A minibinder against a glycyl-radical enzyme activating protein

The target is a glycyl-radical enzyme activating protein from Bacillota, or possibly one domain of it.

Target sequence: MACKGRILQLQHYSVNDGEGIRTIVFFAGCPLHCRWCANPEGYTPENQILFIASRCVQCGRCTAVCPQHIGWDLNDAAARHACIGCGACVDVCLEKARTHTVAEYTVKEIVEKLASQQLFFRNSGGGVTYSGGECTSQSQFLSELVDAVYDMGLDQAIETSGFFDLSLLRPVLDKIDLLFIDIKLMDREKHKQYTGVDNSLILRNIAEIGTHRTGVVIRVPTIIGINGDDENIRKTARFVKTHLQDPKMELLPYHSYGADKYMQLGMTYDESSFGTPSEEDMARLNAIIESEGVTVVSYR

Starting sequence of the 72-residue minibinder: MDNDAIGLSNEQMLEVFQYIFRKQGLDDVELDESDLDDFEDGETLEEAFQRILREKGIDVDELLDLDEDRRR

Folding the sequences together gives this model.
């Protein structure tokens, strides 16, 4: 089988994205376009070129090899429009101011990297977390990788938007020990406004999954001014209580760590309406979750 | 580009080792970043971890699960 996955990053030795020490596999491609996304390179499955302007010395090597004759400043709008993502400039940049967003991997290549870390997985209760854009958007590769990792005996987790065809993904989910599903907003119109899709399929998938398994955690990327109000969190908790057998939620406070990635892709990032919850905000919102009979958890 | 190149600082490696220490009840084992400076040529992170524990007097073979088939 020569199926290849389009991967943004393999992040090894993570302690923040499930039980134990984990490798996080960040898949390229996502049906959502969340305005606060920390991984905007994942919006598309196609390779792009990150340009780190602070490393650039304007030597012109990239211009000399570019088939589109783009100048050195790839963050210029006309240059971004003309760029075809070929990466010829990456190969000649001595300052490493240019990098690819996507690499292709076979299942075997990923398994080999995991095999070199088994001591840490076994002695921490860790394994692999599938994340990225939306890992279910590459369902064939995800299925093959999940099967191989399952045969290695490693713990497996998925972080997902919940926006997928459940009938297609159910065999994959049956091999997953812990499933993180985001509910970004309960208001249907706001969900579409801020993510590009409405929440109807996501909510139906969560309700159906909740009737057949435990090991589900609902996460809310919590952004003051968008979804961090008491009403949204209470509605989310009530939905979770109604539909999950062992109802658990985790609030993920917003941070702007991904803002540099937008600039490196020549994109604008408007975070003017995005607030980070204070410690008091988090305590209040978690108390609301608990008052609805839902267990607050943290994998951070 | 292929890389399993070490992308971890000494601080990050210390965090990983300390995570396992806490899981194994070894909270009293003292490590600092200087313990991580002396990797031998070609030594993997797993090998360094085991060597460092042995240098601290820990019986690695009795403490750690080294059998990869156990999770199945």
């Amino acid at each position: 089988m020569a199926c290849k996955g389009r991967i943004l990053q393999l992040q090894h030795y993570s302690v923040n994205d499930g039980e134990g020490i984990r490798t996080i596999v960040f898949f390229a491609g996502c049906p959502l376009h969340c305005r606060w996304c920390a991984n905007p390179e994942g919006y598309t499955p196609e390779n792009q070129i990150l340009f780190i302007a602070s490393r650039c010395v304007q030597c012109g090597r990239c211009t000399a090899v570019c088939p589109q004759h783009i100048g050195w400043d790839l963050n210029d709008a006309a240059a971004r429009h003309a760029c075809i993502g070929c990466g010829a400039c990456v190969d000649v940049c001595l300052e490493k101011a240019r990098t690819h967003t996507v690499a292709e991997y076979t299942v075997k290549e990923i398994v080999e990297k995991l095999a070199s870390q088994q001591l840490f997985f076994r002695n921490s209760g860790g394994g692999v977390t599938y994340s990225g854009g939306e890992c279910t958007s590459q369902s064939q590769f995800l299925s093959e990788l999940v099967d191989a990792v399952y045969d290695m005996g490693l713990d497996q987790a998925i972080e997902t938007s919940g926006f997928f065809d459940l009938s297609l993904l159910r065999p994959v989910l049956d091999k997953i020990d812990l499933l993180f599903i985001d509910i970004k907003l309960m208001d249907r119109e706001k969900h579409k406004q801020y993510t590009g899709v409405d929440n109807s399929l996501i909510l139906r998938n969560i309700a159906e999954i909740g009737t057949h398994r435990t090991g589900v955690v609902i996460r809310v990327p919590t952004i003051i001014g968008i979804n961090g109000d008491d009403e949204n969190i209470r509605k989310t908790a009530r939905f979770v209580k109604t539909h999950l057998q062992d109802p658990k939620m985790e609030l993920l406070p917003y941070h702007s760590y991904g803002a540099d990635k937008y600039m490196q892709l020549g994109m604008t990032y408007d975070e003017s309406s995005f607030g980070t919850p204070s410690e008091e905000d988090m305590a209040r919102l978690n108390a609301i979750i608990e008052s609805e009979g839902v267990t607050v958890v943290s994998y951070r | 580009m292929d890389n399993d190149a070490i992308g971890l600082s000494n601080e990050q490696m210390l965090e990983v080792f300390q995570y396992i220490f806490r899981k194994q009840g070894l909270d009293d084992v003292e490590l600092d970043e200087s313990d991580l400076d002396d990797f031998e040529d070609g030594e993997t992170l797993e090998e360094a971890f085991q060597r460092i524990l042995r240098e601290k007097g820990i019986d690695v073979d009795e403490l750690l699960d080294l059998d990869e088939d156990r999770r199945r």

The site on the target combines loop residues Tyr13, Val15, Glu19, Gly20 and Ile21 with a helical stretch from Ser116 to Ser124, which includes Leu119, Phe120, Arg122 and Asn123. The binder faces it with its first and third helices and its loops. All structures and binding outcomes here come from prediction, and none has been measured.

The first trial changes binder aspartate 4 to glycine and leucine 45 to alanine. Asp4, in a loop, has no steady target contact, while Leu45, in the third helix, rests against target Tyr13 and Phe120. Carrying these mutations, the binder is predicted to interact more weakly than the parent sequence, meaning the best design so far. It has no reliable modelled placement, and the pair is dropped. Alanine may be too small to cover the two rings, though its effect cannot be separated from the glycine's.

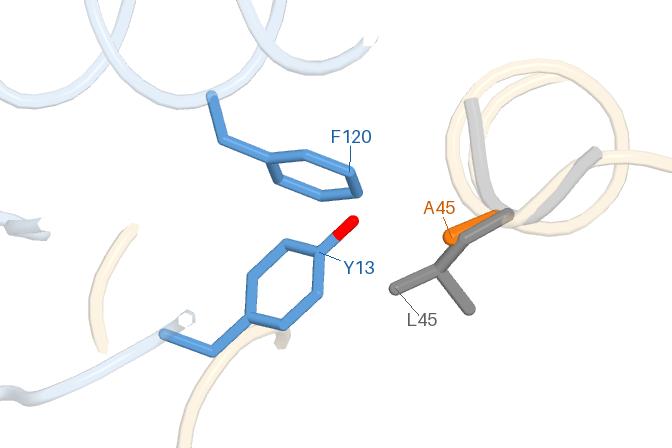
Leucine 45 to alanine beside target Tyr13 and Phe120, with the old side chain gray, the new one orange and target residues blue. The close-ups each come from a single predicted structure, whose polar contacts are dashed; a bond that most other predictions lack is treated as absent in the text.

The second trial changes valine 16 to threonine and lysine 23 to leucine in the first helix. Val16 touches target Tyr13 and Phe120, and Lys23 touches target Ser124. The computed result is much weaker binding, so the parent sequence stays. No dependable complex emerges. A hydroxyl among aromatic rings could be costly, as could losing the lysine's charge.

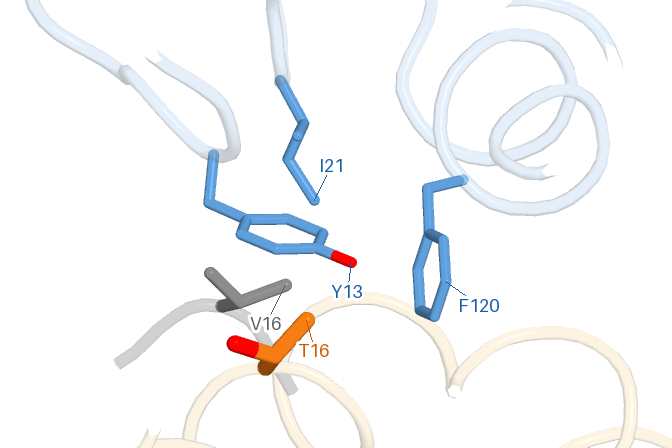
Valine 16 to threonine, with target Tyr13, Ile21 and Phe120.

The third trial changes glutamate 68 to glycine and arginine 72 to glutamine in the binder's tail loop. Glu68 grazes target Gln118 and Arg122, and Arg72 has no lasting contact. The expectation is that these mutations leave binding about unchanged, and they are not kept. Gly68 still grazes Arg122, Gln72 stays free, and binder Leu66 loses its contact with target Leu119. Neither original side chain appears to contribute much.

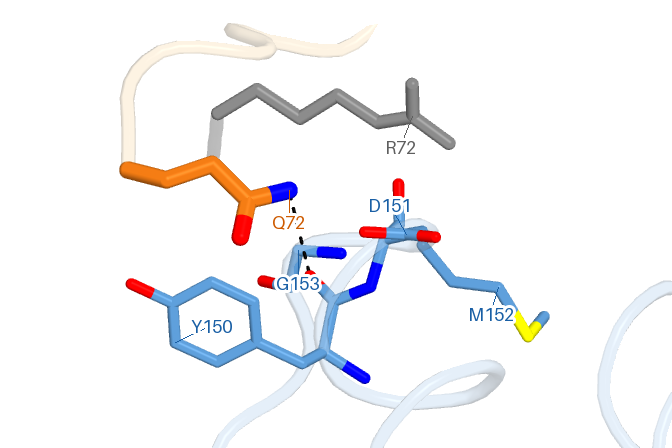
Arginine 72 to glutamine, with target Tyr150, Asp151, Met152 and Gly153.

The fourth trial changes leucine 45 to isoleucine and glutamine 50 to glycine in the third helix. Leu45 meets target Tyr13 and Phe120, and Gln50 lies against target Leu119. With this pair, the modelled interaction is weaker than that of the parent sequence, which stands. The binder's placement is too uncertain to read contacts from. Both branched isoleucine and flexible glycine suit a helix less well than the residues they replace, which may contribute.

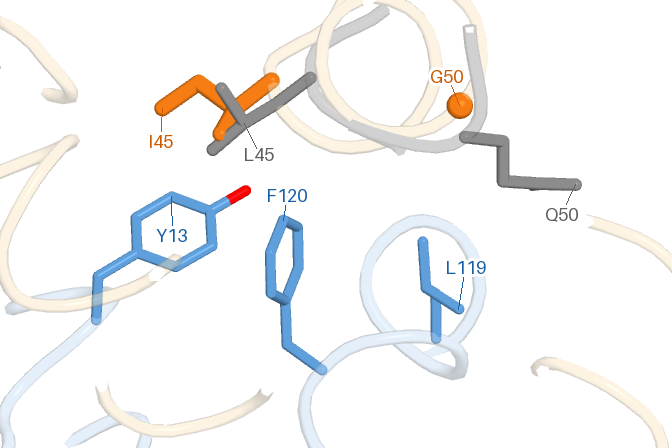
Leucine 45 to isoleucine and glutamine 50 to glycine, with target Tyr13, Leu119 and Phe120.

The fifth trial changes leucine 63 to isoleucine and aspartate 67 to proline in the tail. Leu63 has no steady contact, while the backbone of Asp67 hydrogen-bonds to target Arg122. Computation gives tighter binding, and both mutations enter the parent sequence. Ile63 remains off the interface, but Pro67 settles against target Gln118, Leu119 and Arg122, although binder Asp65 loses a backbone hydrogen bond to Arg122. A ring that adds packing and stiffens the tail is a plausible reason, but neither mutation is tested alone.

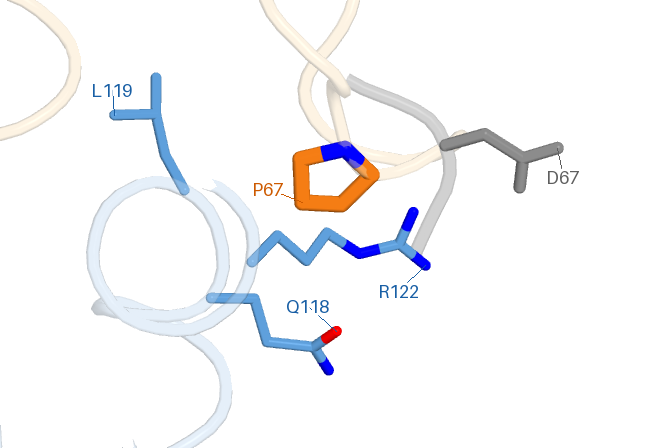
Aspartate 67 to proline, with target Gln118, Leu119 and Arg122.

The sixth trial changes glutamine 50 to leucine and arginine 70 to phenylalanine. Gln50 touches target Leu119, while Arg70, in the tail, touches target Ser116 and hydrogen-bonds to the backbone of target Ala115. The prediction is that the pair greatly strengthens binding, and both are carried forward. Both new side chains lie against Leu119, suggesting that together they shield it from water. Binder Glu46 also trades its hydrogen bonds to the target backbone at Gln118 and Leu119 for one to target Tyr13, and binder Val16 gains contact with target Ile21.

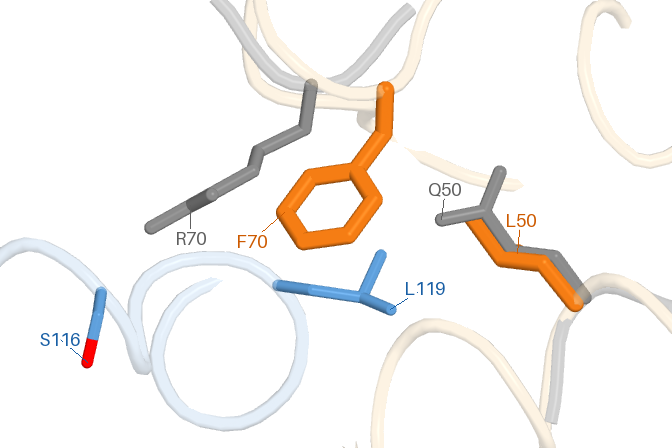
Arginine 70 to phenylalanine and glutamine 50 to leucine, with target Ser116 and Leu119 and the old binder laid onto the new pose.

The seventh trial changes glutamate 15 to glutamine and leucine 45 to aspartate. Glu15, in the first helix, touches target Val15, and Leu45 covers target Tyr13 and Phe120. Carrying these, the binder forms a far weaker predicted interaction than the parent sequence, and both are discarded. Gln15 has no steady contact. Asp45 still meets both rings and hydrogen-bonds to Tyr13, but that bond probably cannot repay the cost of burying a charge.

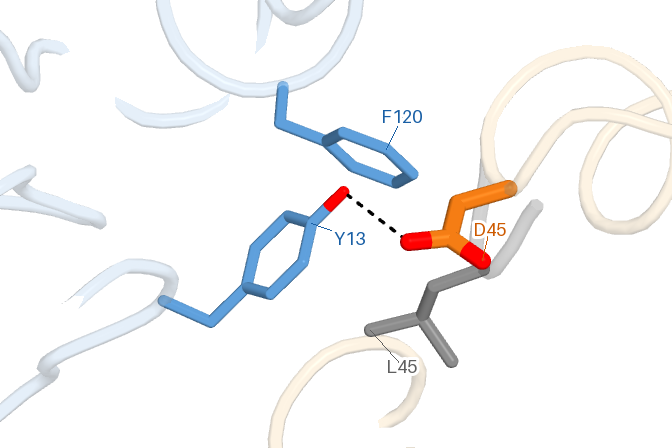
Leucine 45 to aspartate, with target Tyr13 and Phe120.

The eighth trial changes aspartate 65 to valine and proline 67 to lysine. Asp65 forms a salt bridge with target Arg122 and a backbone hydrogen bond to target Asn123, while Pro67 touches target Gln118, Leu119 and Arg122. Computed binding is much weaker, and the parent sequence is retained. Val65 keeps the backbone bond and still touches Arg122 but cannot form the salt bridge, and Lys67 makes no steady contact. Lost charge pairing and lost proline packing may both matter.

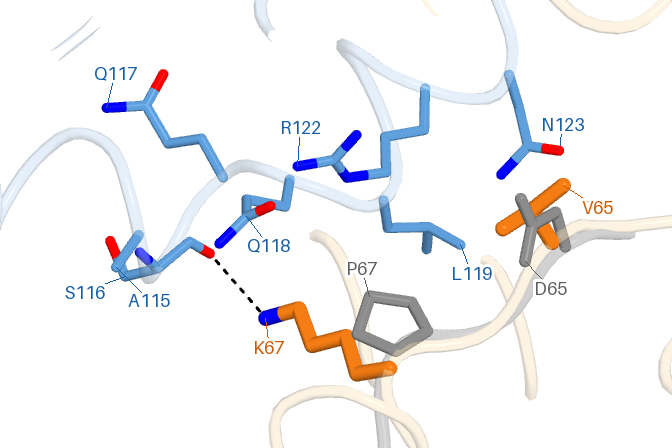
Aspartate 65 to valine and proline 67 to lysine, with target residues including Gln118, Leu119, Arg122 and Asn123.

The ninth trial changes phenylalanine 49 to tyrosine and leucine 64 to glutamate. Phe49, in the third helix, sits against target Phe120, and Leu64, in the tail, against target Asn123. The pair is expected to weaken binding greatly and is set aside. Tyr49 touches target Leu119 and Phe120, but Glu64 only brushes Asn123, and binder Asp65 loses both its salt bridge and its backbone bond. Added polarity at these hydrophobic positions may unseat the tail.

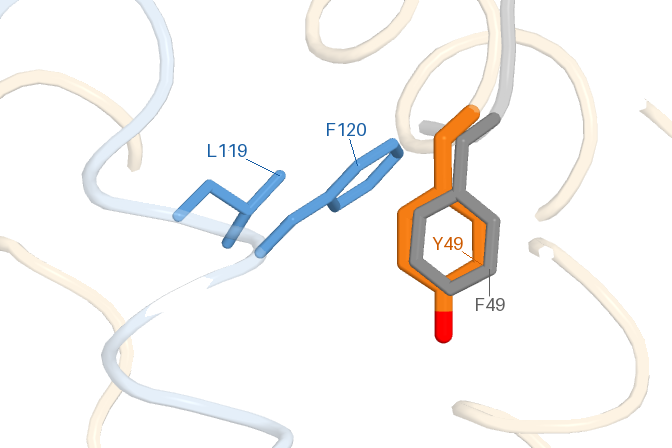
Phenylalanine 49 to tyrosine, with target Leu119 and Phe120.

The tenth trial changes valine 16 to isoleucine and glutamate 46 to aspartate. Val16 touches target Ile21 and Phe120. Glu46, in the third helix, hydrogen-bonds to target Tyr13 and lies along it, Leu119 and Phe120. With these mutations, the modelled interaction is weaker than that of the parent sequence, so neither is kept. Ile16 exchanges Ile21 for Tyr13, while Asp46 leaves Tyr13 and bonds to the Leu119 backbone. Aspartate may be too short to reach the tyrosine, though the bulkier isoleucine could also disturb the fit.

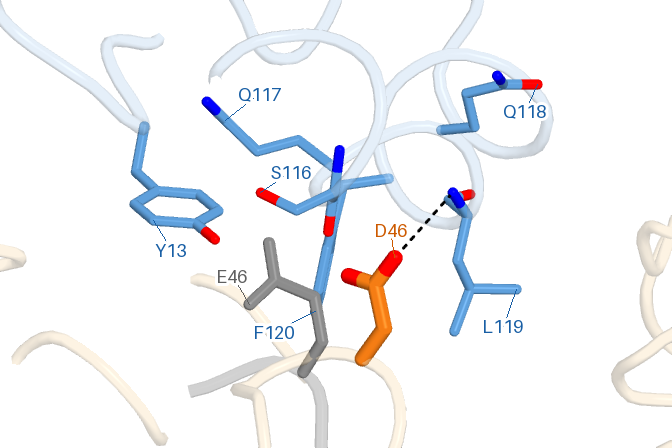
Glutamate 46 to aspartate, with target Tyr13 and Ser116 through Phe120.

The eleventh trial changes aspartate 65 to glycine and phenylalanine 70 to tyrosine. Asp65 engages target Arg122 and Asn123, and Phe70 rests on target Leu119. The calculation gives far weaker binding, and the pair is dropped. Neither new residue holds a steady contact, and binder Pro67 loses Arg122. The tail seems to loosen, perhaps through the missing charge, glycine's flexibility or the added hydroxyl.

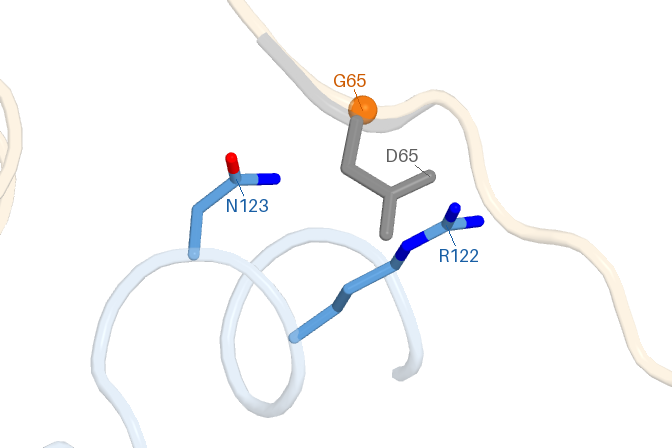
Aspartate 65 to glycine, with target Arg122 and Asn123.

The twelfth trial changes leucine 45 to phenylalanine and aspartate 65 to serine. Leu45 touches target Tyr13 and Phe120, and Asp65 holds target Arg122 and Asn123. The prediction is that these mutations weaken binding, so the parent sequence stays. Phe45 meets the same rings, Ser65 retains only the backbone bond to Asn123, and binder Phe17 and Phe70 lose target Phe120 and Leu119, respectively. The absent salt bridge and crowding by the larger ring are both possible causes.

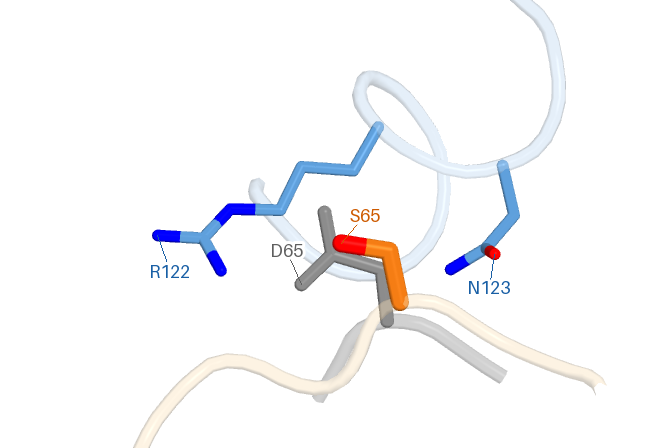
Aspartate 65 to serine, with target Arg122 and Asn123.

The thirteenth trial changes tyrosine 19 to leucine and leucine 66 to valine. Tyr19, in the first helix, touches target Val15, Gly20 and Ser124 and hydrogen-bonds to the Gly20 backbone. Leu66, in the tail, only skims target Leu119 and Arg122. Carrying both, the binder forms a stronger predicted interaction and becomes the parent sequence. Leu19 gives up the hydrogen bond and fits against target Val15, Gly20 and Ile21, binder Lys23 regains target Ser124, and Val66 stays peripheral. A compact hydrophobic side chain may suit this target loop better, though a contribution from the valine cannot be excluded.

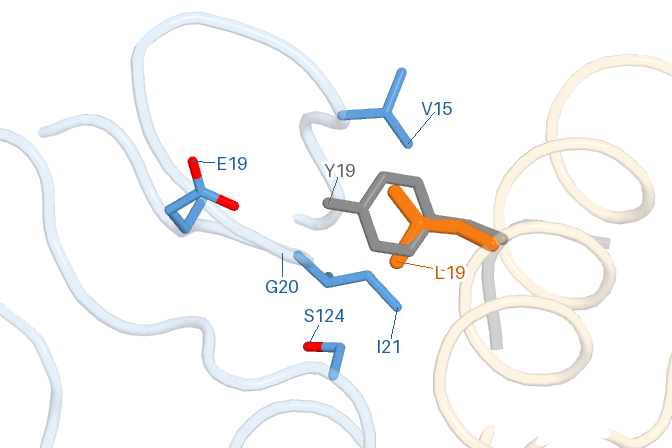
Tyrosine 19 to leucine, with target Val15, Glu19, Gly20, Ile21 and Ser124.

The fourteenth trial changes glutamate 46 to aspartate and leucine 64 to phenylalanine. Glu46 hydrogen-bonds to target Tyr13 and touches target Gln117, Leu119 and Phe120, while Leu64 meets target Asn123. The computed outcome is much weaker binding, and neither mutation is adopted. Asp46 keeps only Leu119 and Phe120. Phe64 still touches Asn123, but binder Gln24 no longer packs there. The shorter acid again misses Tyr13, which may explain part of the loss.

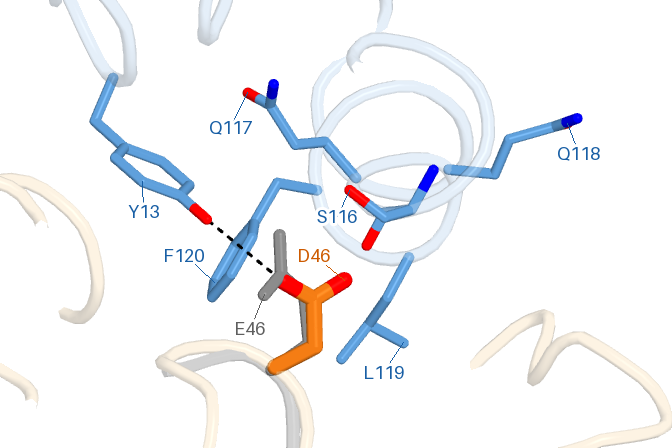
Glutamate 46 to aspartate, with target residues including Tyr13, Gln117, Leu119 and Phe120.

The best design is that of the thirteenth trial, which differs from the start by Leu19, Leu50, Ile63, Val66, Pro67 and Phe70. Its interface is modelled with confidence, and its predicted binding is far stronger than the starting design's.

Final sequence: MDNDAIGLSNEQMLEVFQLIFRKQGLDDVELDESDLDDFEDGETLEEAFLRILREKGIDVDEILDVPEDFRR

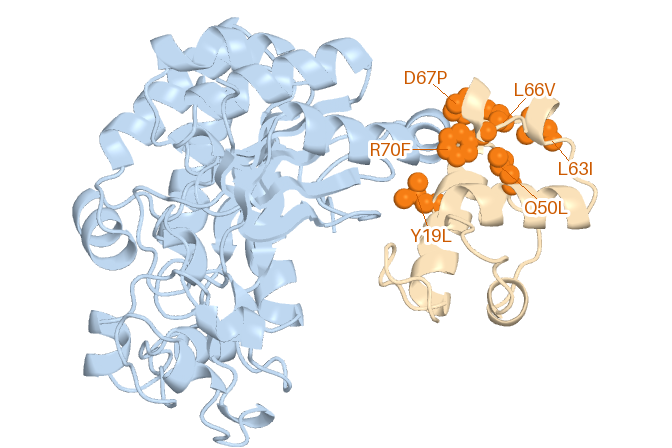
The final complex, with the target pale blue, the binder pale orange and side chains that differ from the start as orange spheres.

The predictions favor hydrophobic cover over target Tyr13, Ile21, Leu119 and Phe120, although paired mutations make each single preference an inference. On the binder, Val16, Phe17, Ile20, Leu45 and Phe49 surround target Phe120, while Leu50, Pro67 and Phe70 enclose target Leu119, and Leu19 fits the target loop at Val15, Gly20 and Ile21. They also favor two binder acids: a glutamate at 46, long enough to reach target Tyr13, and an aspartate at 65 to pair with target Arg122. Binder positions 68 and 72 appear tolerant. The predictions argue against replacing binder Leu45, shortening Glu46, removing the charge of Asp65 or the ring of Pro67, and adding polarity at positions 16, 49, 64 or 70.